The target was a bacterial DUF4440 domain-containing protein: MSDEEAIRNLIAEHFEPMRWSEGTEPDWDRFRTDFLQGALLCGSVRPAQARTLGEFIERMETIARKNLASFEEHTRGMEILRFGNIAVVLAMSELLEDGSDINHDISGYLLVKSEGRWSILAHAWDQADEANPVPDRLRG

The starting design was an 80-residue helical minibinder: MVKEKVEKLLEKMKVDNEAFKRMARDLAEIAEKYYDEGKLDEEKVERFVEAVASVVAEGKGSIIRQFDIIEKKLEALVKS

The predicted pose of the binder on its target:
């Protein structure tokens, strides 16, 4: 498997464990395996607040799971810039909240390869809207 | 006090999204605790209720994002 194919699979699939509905719980242990130890995540709301992976998961469990009966997120399009064992990715994902509310995130990722494996070192995102729409090149 | 103001707001603005209502109620409960602890005065409670109203009026973004917006405003009010 080429590095670009491995990166594409990583980004396309990393949200799949972050999913729940009636009778289905998220698999946070699997979710964690895509991230390098010490990774940081930063959401779209300001002032900016970088969180550890553990902090992000705790917020998803105590807030999102409490208020949303279901959630899933799917990467649709991405651009990859790689040099050796580092890469940056800009990707669009589609969020489905409670089975009907659709929103689109644009995520920036910093990736590293170590011991034959690509991992997420940083993930920051913003949410698209009319004023800042999804770029055509990321629509999948 | 805060919970009642938020309930009246949700009713007045005819909010239909159940996840939003659950989220707003959670944040109102947190704000009520701050008020009871003296960390918010009545004026800051009004600023919090206005923040909820502003998010309702904009009607944009995911529920998770909307929670984050209101929570950050609440945290700022507590620190001010």
């Amino acid at each position: 498997m080429s590095d670009e194919e491995a990166i594409r699979n990583l980004i396309a699939e990393h949200f799949e464990p972050m999913r729940w509905s009636e009778g289905t719980e998220p698999d946070w242990d699997r979710f964690r395996t895509d991230f390098l130890q010490g990774a940081l995540l930063c959401g779209s709301v300001r002032p900016a607040q970088a969180r550890t992976l553990g902090e992000f998961i705790e917020r998803m469990e105590t807030i999102a799971r409490k208020n949303l009966a279901s959630f899933e997120e799917h990467t649709r399009g991405m651009e990859i810039l790689r040099f050796g064992n580092i890469a940056v990715v800009l990707a669009m994902s589609e969020l489905l909240e409670d089975g009907s509310d659709i929103n689109h995130d644009i995520s920036g990722y910093l990736l590293v390869k170590s011991e034959g494996r690509w991992s997420i070192l940083a993930h920051a995102w913003d949410q698209a809207d009319e004023a800042n729409p999804v770029p055509d090149r990321l629509r999948g | 006090m805060v919970k009642e103001k938020v309930e009246k707001l949700l009713e007045k603005m005819k909010v239909d999204n159940e996840a939003f209502k659950r989220m707003a109620r959670d944040l109102a409960e947190i704000a009520e605790k701050y008020y009871d602890e003296g960390k918010l005065d009545e004026e800051k409670v009004e600023r919090f209720v206005e923040a909820v109203a502003s998010v309702v009026a904009e009607g944009k973004g995911s529920i998770i994002r909307q929670f984050d917006i209101i929570e950050k405003k609440l945290e700022a009010l507590v620190k001010s």

The site comprised a target helix spanning R59 to N67, a loop from S44 to Q49, and strands bearing F71, E97, D101, N103 and Q127. Binder helix 2 lay against target K66 and N67, while helix 4 ran from a hydrophobic patch around target L68 to the V45 loop. Nothing was measured; structures and outcomes alike were computed. Each step mutated the incumbent, the best design so far.

The first step made G61T and E71W, and predicted recognition of the target was far poorer than for the starting design. T61 gained a hydrogen bond to target Q127, but neighbouring binder S62 lost one to that residue. W71 only grazed target R59, where the glutamate had made a salt bridge.

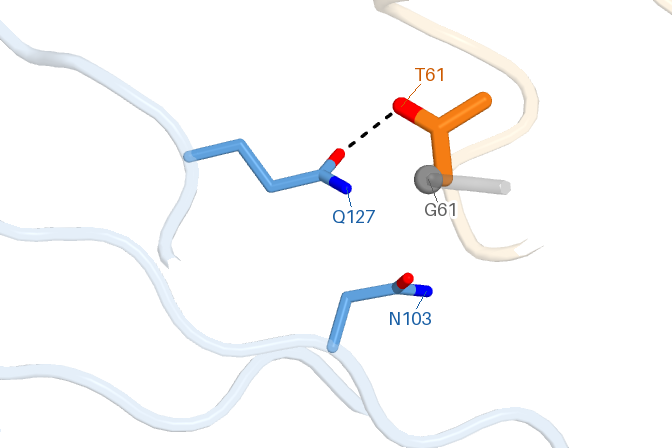
G61T beside target N103 and Q127, with the old side chain gray, the new one orange and target residues blue. These views use one predicted model apiece and draw its polar contacts as dashes; a bond that most other predictions lack is treated as absent in the text.

Carrying N17R, A19T, M23Y and S62A, the design was predicted to be a much weaker binder. Positions 17 and 23 lost hydrogen bonds to target D101 and N67 respectively, and T19 found no lasting partner. A62, lacking the serine hydroxyl, kept only packing on target N103 and a backbone bond to Q127.

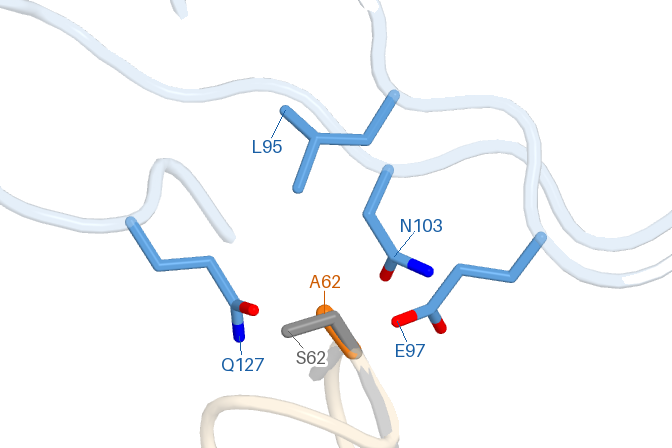
S62A among target L95, E97, N103 and Q127.

The G61A, S62Y, F67Y and K72W variant was one to drop, with far worse modelled binding. A61 and Y62 added contacts along the target strands, including a tyrosine hydrogen bond to D105, and Y67 still leaned on target I63. W72, however, gave up the lysine's hydrogen bonds to target P47 and Q49. Added bulk apparently could not replace the original polar contacts.

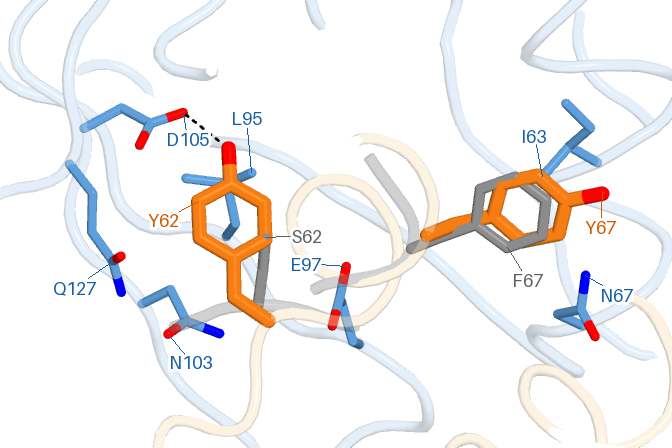
S62Y and F67Y with target I63, L95, N103, D105 and Q127.

Under A19L, R22Q, I64L and R65H, the predicted interface became far weaker. Binder R22 had paired with target D98, binder I64 had nestled among target M60, A64, L68 and F71, and binder R65 had bonded to target S44. The variant could not be placed reliably, so what became of these contacts was unclear.

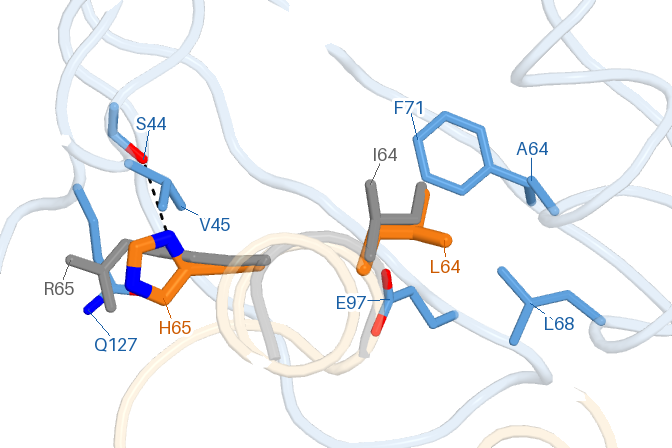
I64L and R65H with target S44, A64, L68, F71 and Q127.

With I63F and E71R in place, predicted binding fell sharply. The phenylalanine reached toward target I63 and N67, while binder N17, R22 and M23 lost polar links to target D101, D98 and N67. R71 abandoned target R59, as expected when a salt bridge becomes a pair of positive charges.

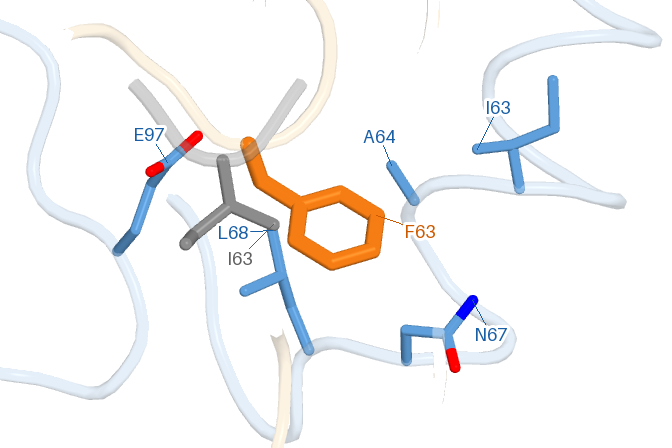
Binder I63F against target I63, N67, L68 and E97.

In the M23H, G61E, I63K and F67N variant, computed recognition was far poorer. Binder K63 made salt bridges with target D98 and D101, but binder R22 and N17 lost their hold on those acids, suggesting a mere exchange of partners. H23 shifted from target N67 to I63, which the new asparagine at position 67 only brushed. E61 remained peripheral.

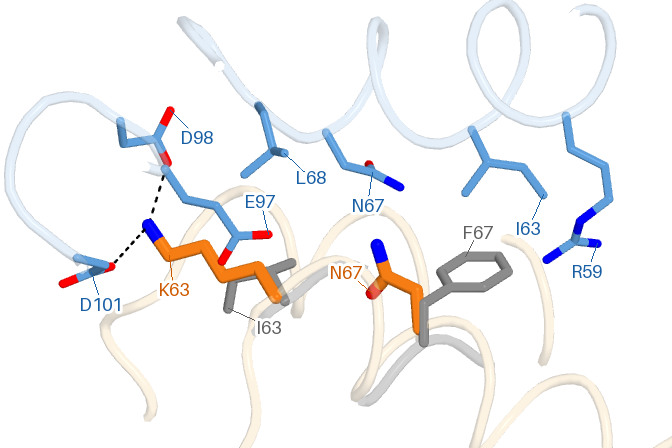
Binder I63K and F67N near target I63, L68, E97, D98 and D101.

Carrying N17Y, R22H, M23N and E71Q, the binder was expected to be far weaker than the incumbent. The original residues had made polar contacts with target D101, D98, N67 and R59. No dependable arrangement of the complex emerged, leaving no new contacts to interpret.

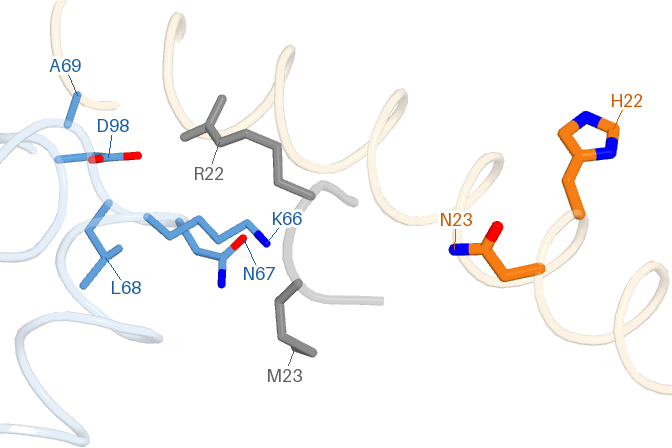
R22H and M23N, laid onto the incumbent's pose, beside target K66, N67 and D98.

The K60D, R65H, F67I and K72L variant was discarded, its predicted binding far worse. H65 hydrogen-bonded to target S44 and Q127, and D60 stayed marginal. L72 rested on the target's V45 loop without the lysine's hydrogen bonds, and I67 scarcely reached target I63. Those losses may have outweighed the histidine's contacts.

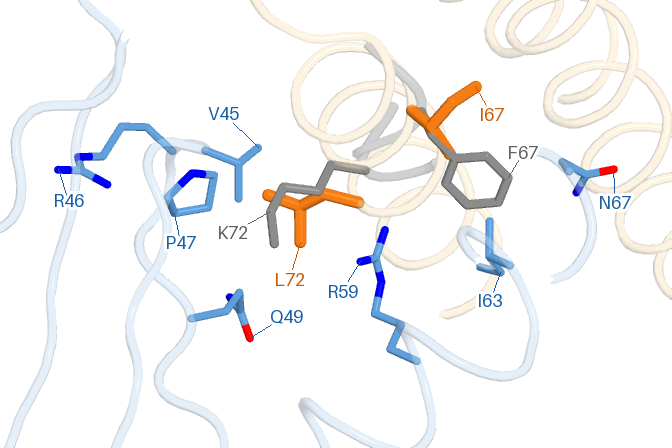
K72L and F67I with target V45, P47, Q49 and I63.

Under R65E, D68M, I69S and K72E, the modelled interface weakened greatly. E72 turned a like-charge approach to target R51 into a salt bridge, and S69 still touched target V45. Against that, E65 sat near the target's acidic D105, and M68 lost the salt bridge to target R59. Relieving one repulsion while creating another may have been a poor trade.

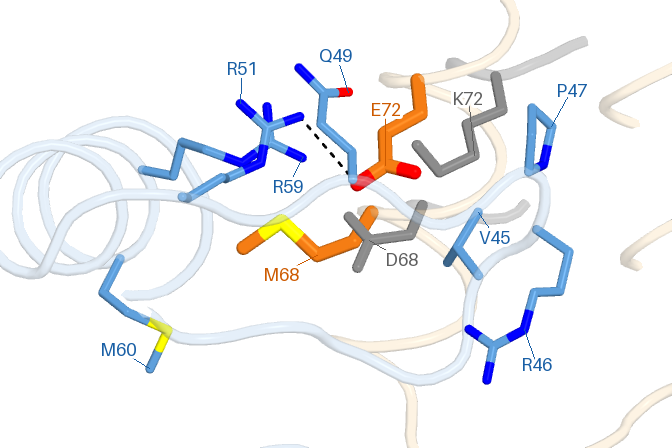
K72E and D68M near target V45, R51 and R59.

With E11S, R22K, R65H and K72R in place, computed binding dropped steeply. S11 lay outside the interface, and H65 and R72 retained hydrogen bonds to the target. K22, though still positive, lost the salt bridge to target D98 and the bond to the N67 backbone. Arginine's reach and forked head may matter there, although binder N17 and D26 also lost contacts.

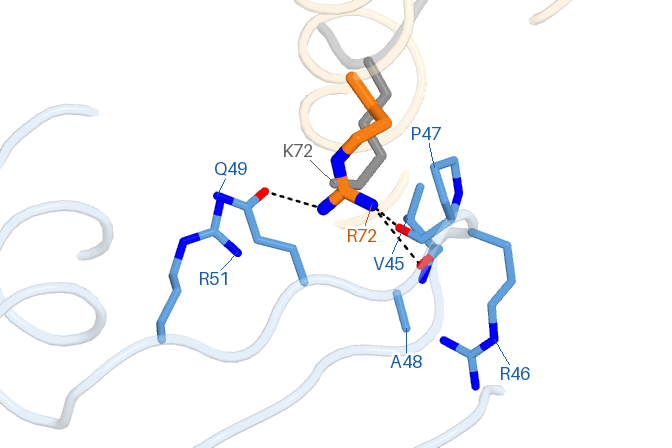
K72R beside target V45, P47, Q49 and R51.

In the N17K and I30Q variant, predicted recognition improved, and it replaced the starting design as incumbent. Where the asparagine had hydrogen-bonded to target D101, K17 packed against it and made a salt bridge, suiting this acidic edge. Position 30 had no steady contact before or after. The lysine was the more visible explanation, but neither mutation was tested alone.

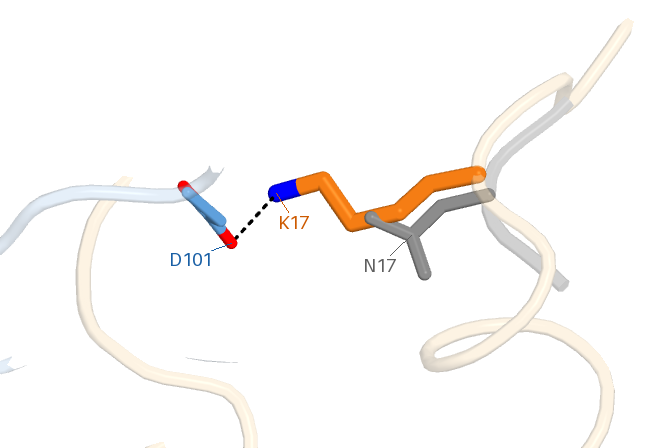
N17K beside target D101.

Carrying M23R and K72N, the design was predicted to bind far more weakly than this new incumbent. N72 kept the hydrogen bonds to the target backbone at V45 and P47 but stopped packing on V45. R23 moved from target N67 to I63, while binder R22 let go of target D98 and binder D26 lost its bond to target N67. Helix 2 may have been unsettled.

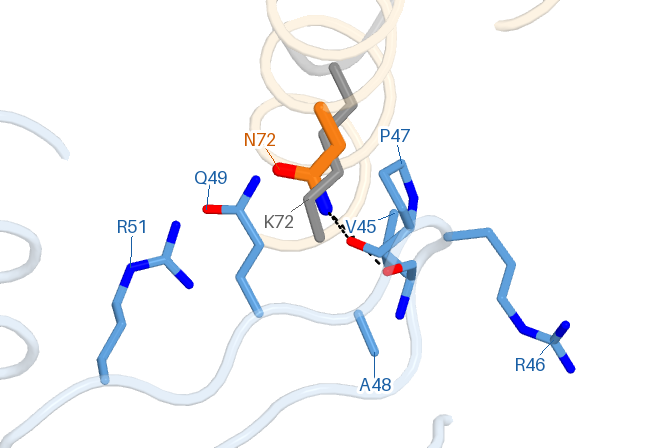
K72N against target V45, R46 and P47.

The K17N, A19G, E50D and D68E variant brought no real gain or loss in predicted binding and was not kept. Position 17 returned to a hydrogen bond with target D101, and the longer E68 switched its salt bridge from target R59 to R51. G19 and D50 made little or no contact. Either the lysine was dispensable or the other mutations offset its removal.

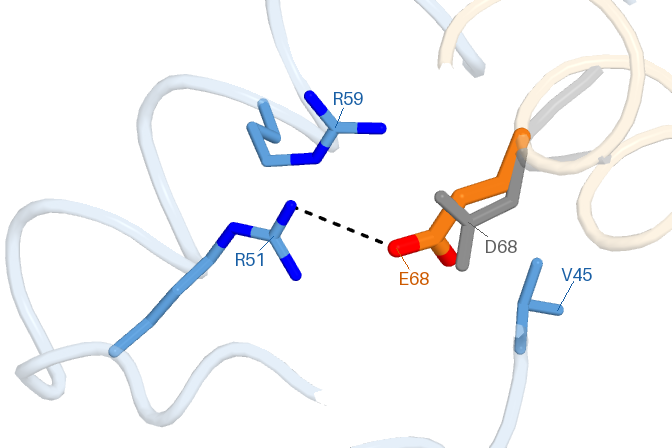
D68E with target V45, R51 and R59.

Under G61N and D68W, the computed interface became much weaker. W68 lay on target R59 and M60 but sacrificed the salt bridge to R59 and the packing on V45. N61 added little, and binder S62 again lost a hydrogen bond to target Q127.

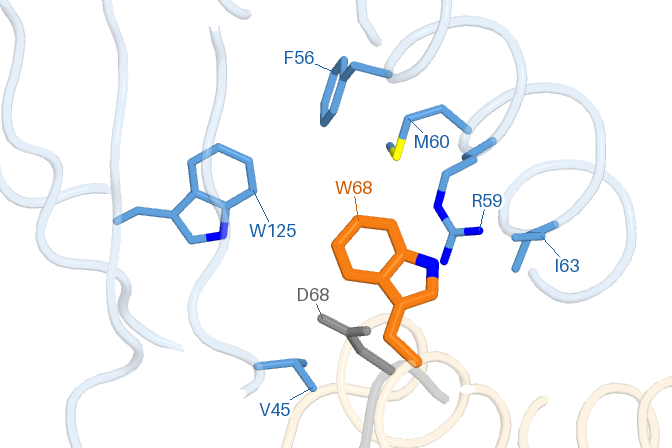
D68W among target V45, R59, M60 and W125.

With R65Y and I69V in place, predicted binding fell, though less steeply. In this incumbent, binder R65 made a salt bridge with target D126; the neutral tyrosine merely packed on target S44 and Q127. The shorter V69 hardly reached target V45, and binder K72 lost its bond to target P47.

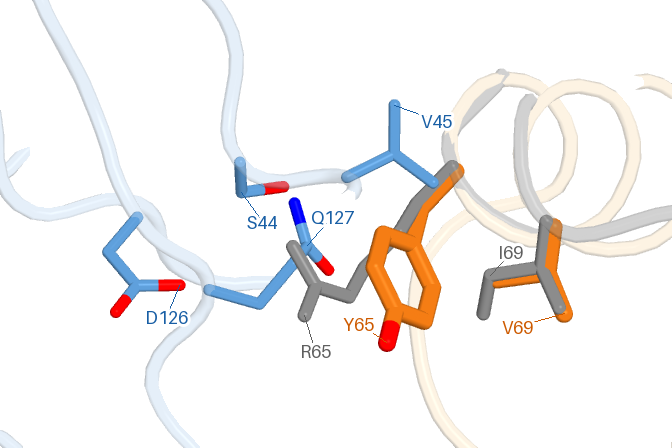
R65Y and I69V with target S44, V45, D126 and Q127.

In the K5M, D26L, E50D and V56K variant, modelled recognition improved, and all four mutations passed into the incumbent. L26 surrendered a salt bridge to target K66 and a hydrogen bond to N67, packing instead on target I63 and K66. Leucine plausibly suited the nonpolar surface of an isoleucine and a lysine stem. Binder I64 lost touch with target M60. The other mutations made no steady target contact, but could have acted through the binder's fold.

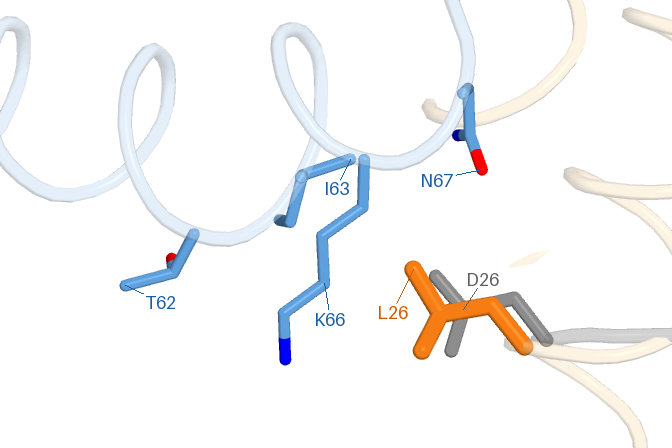
D26L against target T62, I63, K66 and N67.

Carrying L26N, K56Y, I64P and K79N, the binder was expected to be much weaker. N26 lost the leucine's packing, while Y56 and N79 stayed off the interface. P64 barely met the target's hydrophobic patch and, having no amide hydrogen, could not donate the backbone bond to target E97. Nearby, binder S62 lost bonds to target N103 and Q127.

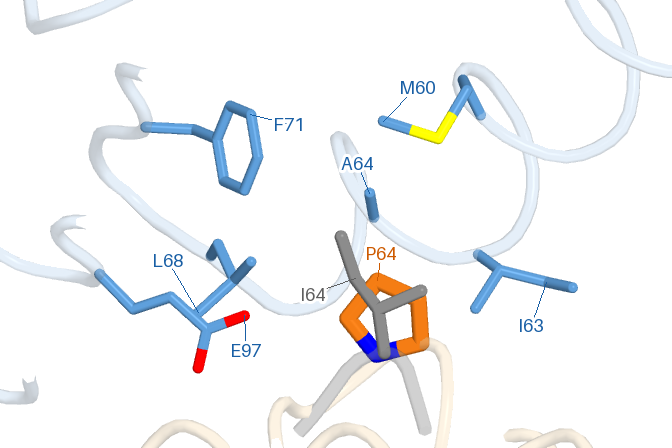
I64P with target A64, L68, F71 and E97.

The best design came from step 16 and carried K5M, N17K, D26L, I30Q, E50D and V56K. Its interface was confidently modelled, and it was predicted to bind far better than the start: MVKEMVEKLLEKMKVDKEAFKRMARLLAEQAEKYYDEGKLDEEKVERFVDAVASVKAEGKGSIIRQFDIIEKKLEALVKS

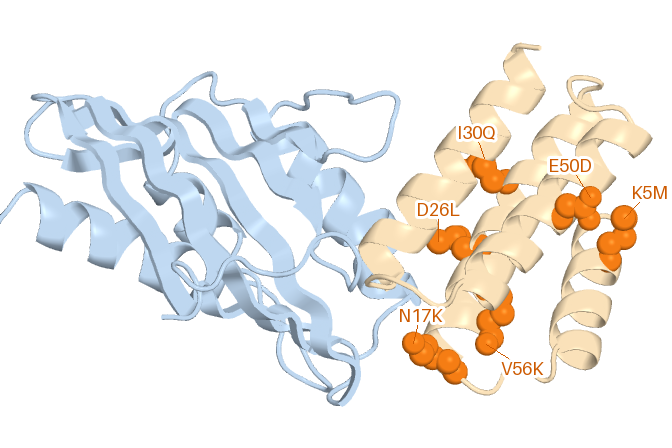
The final complex, with the target pale blue, the binder pale orange and side chains changed from the start as orange spheres.

Because mutations always came in groups, preferences at single positions remained inferences. The predictions favored preserving binder helix 4 and the loop before it. That meant a small, hydrogen-bonding S62 against target N103 and Q127, and isoleucines at 63 and 64 packing around target L68, their backbone bonded to E97. It also meant F67 on target I63, an acid at 68 and I69 on target V45, and charged R65, E71 and K72 facing target D126, R59 and the loop backbone respectively.

Around helix 2, the predictions favored arginine at 22 for target D98 and N67, methionine at 23, leucine at 26 for target I63 and K66, and, more tentatively, lysine at 17 for target D101. They disfavored combinations that replaced binder G61, introduced large aromatics at the interface, neutralized or reversed the interface charges of helix 4, or put proline where the target accepted a backbone hydrogen bond.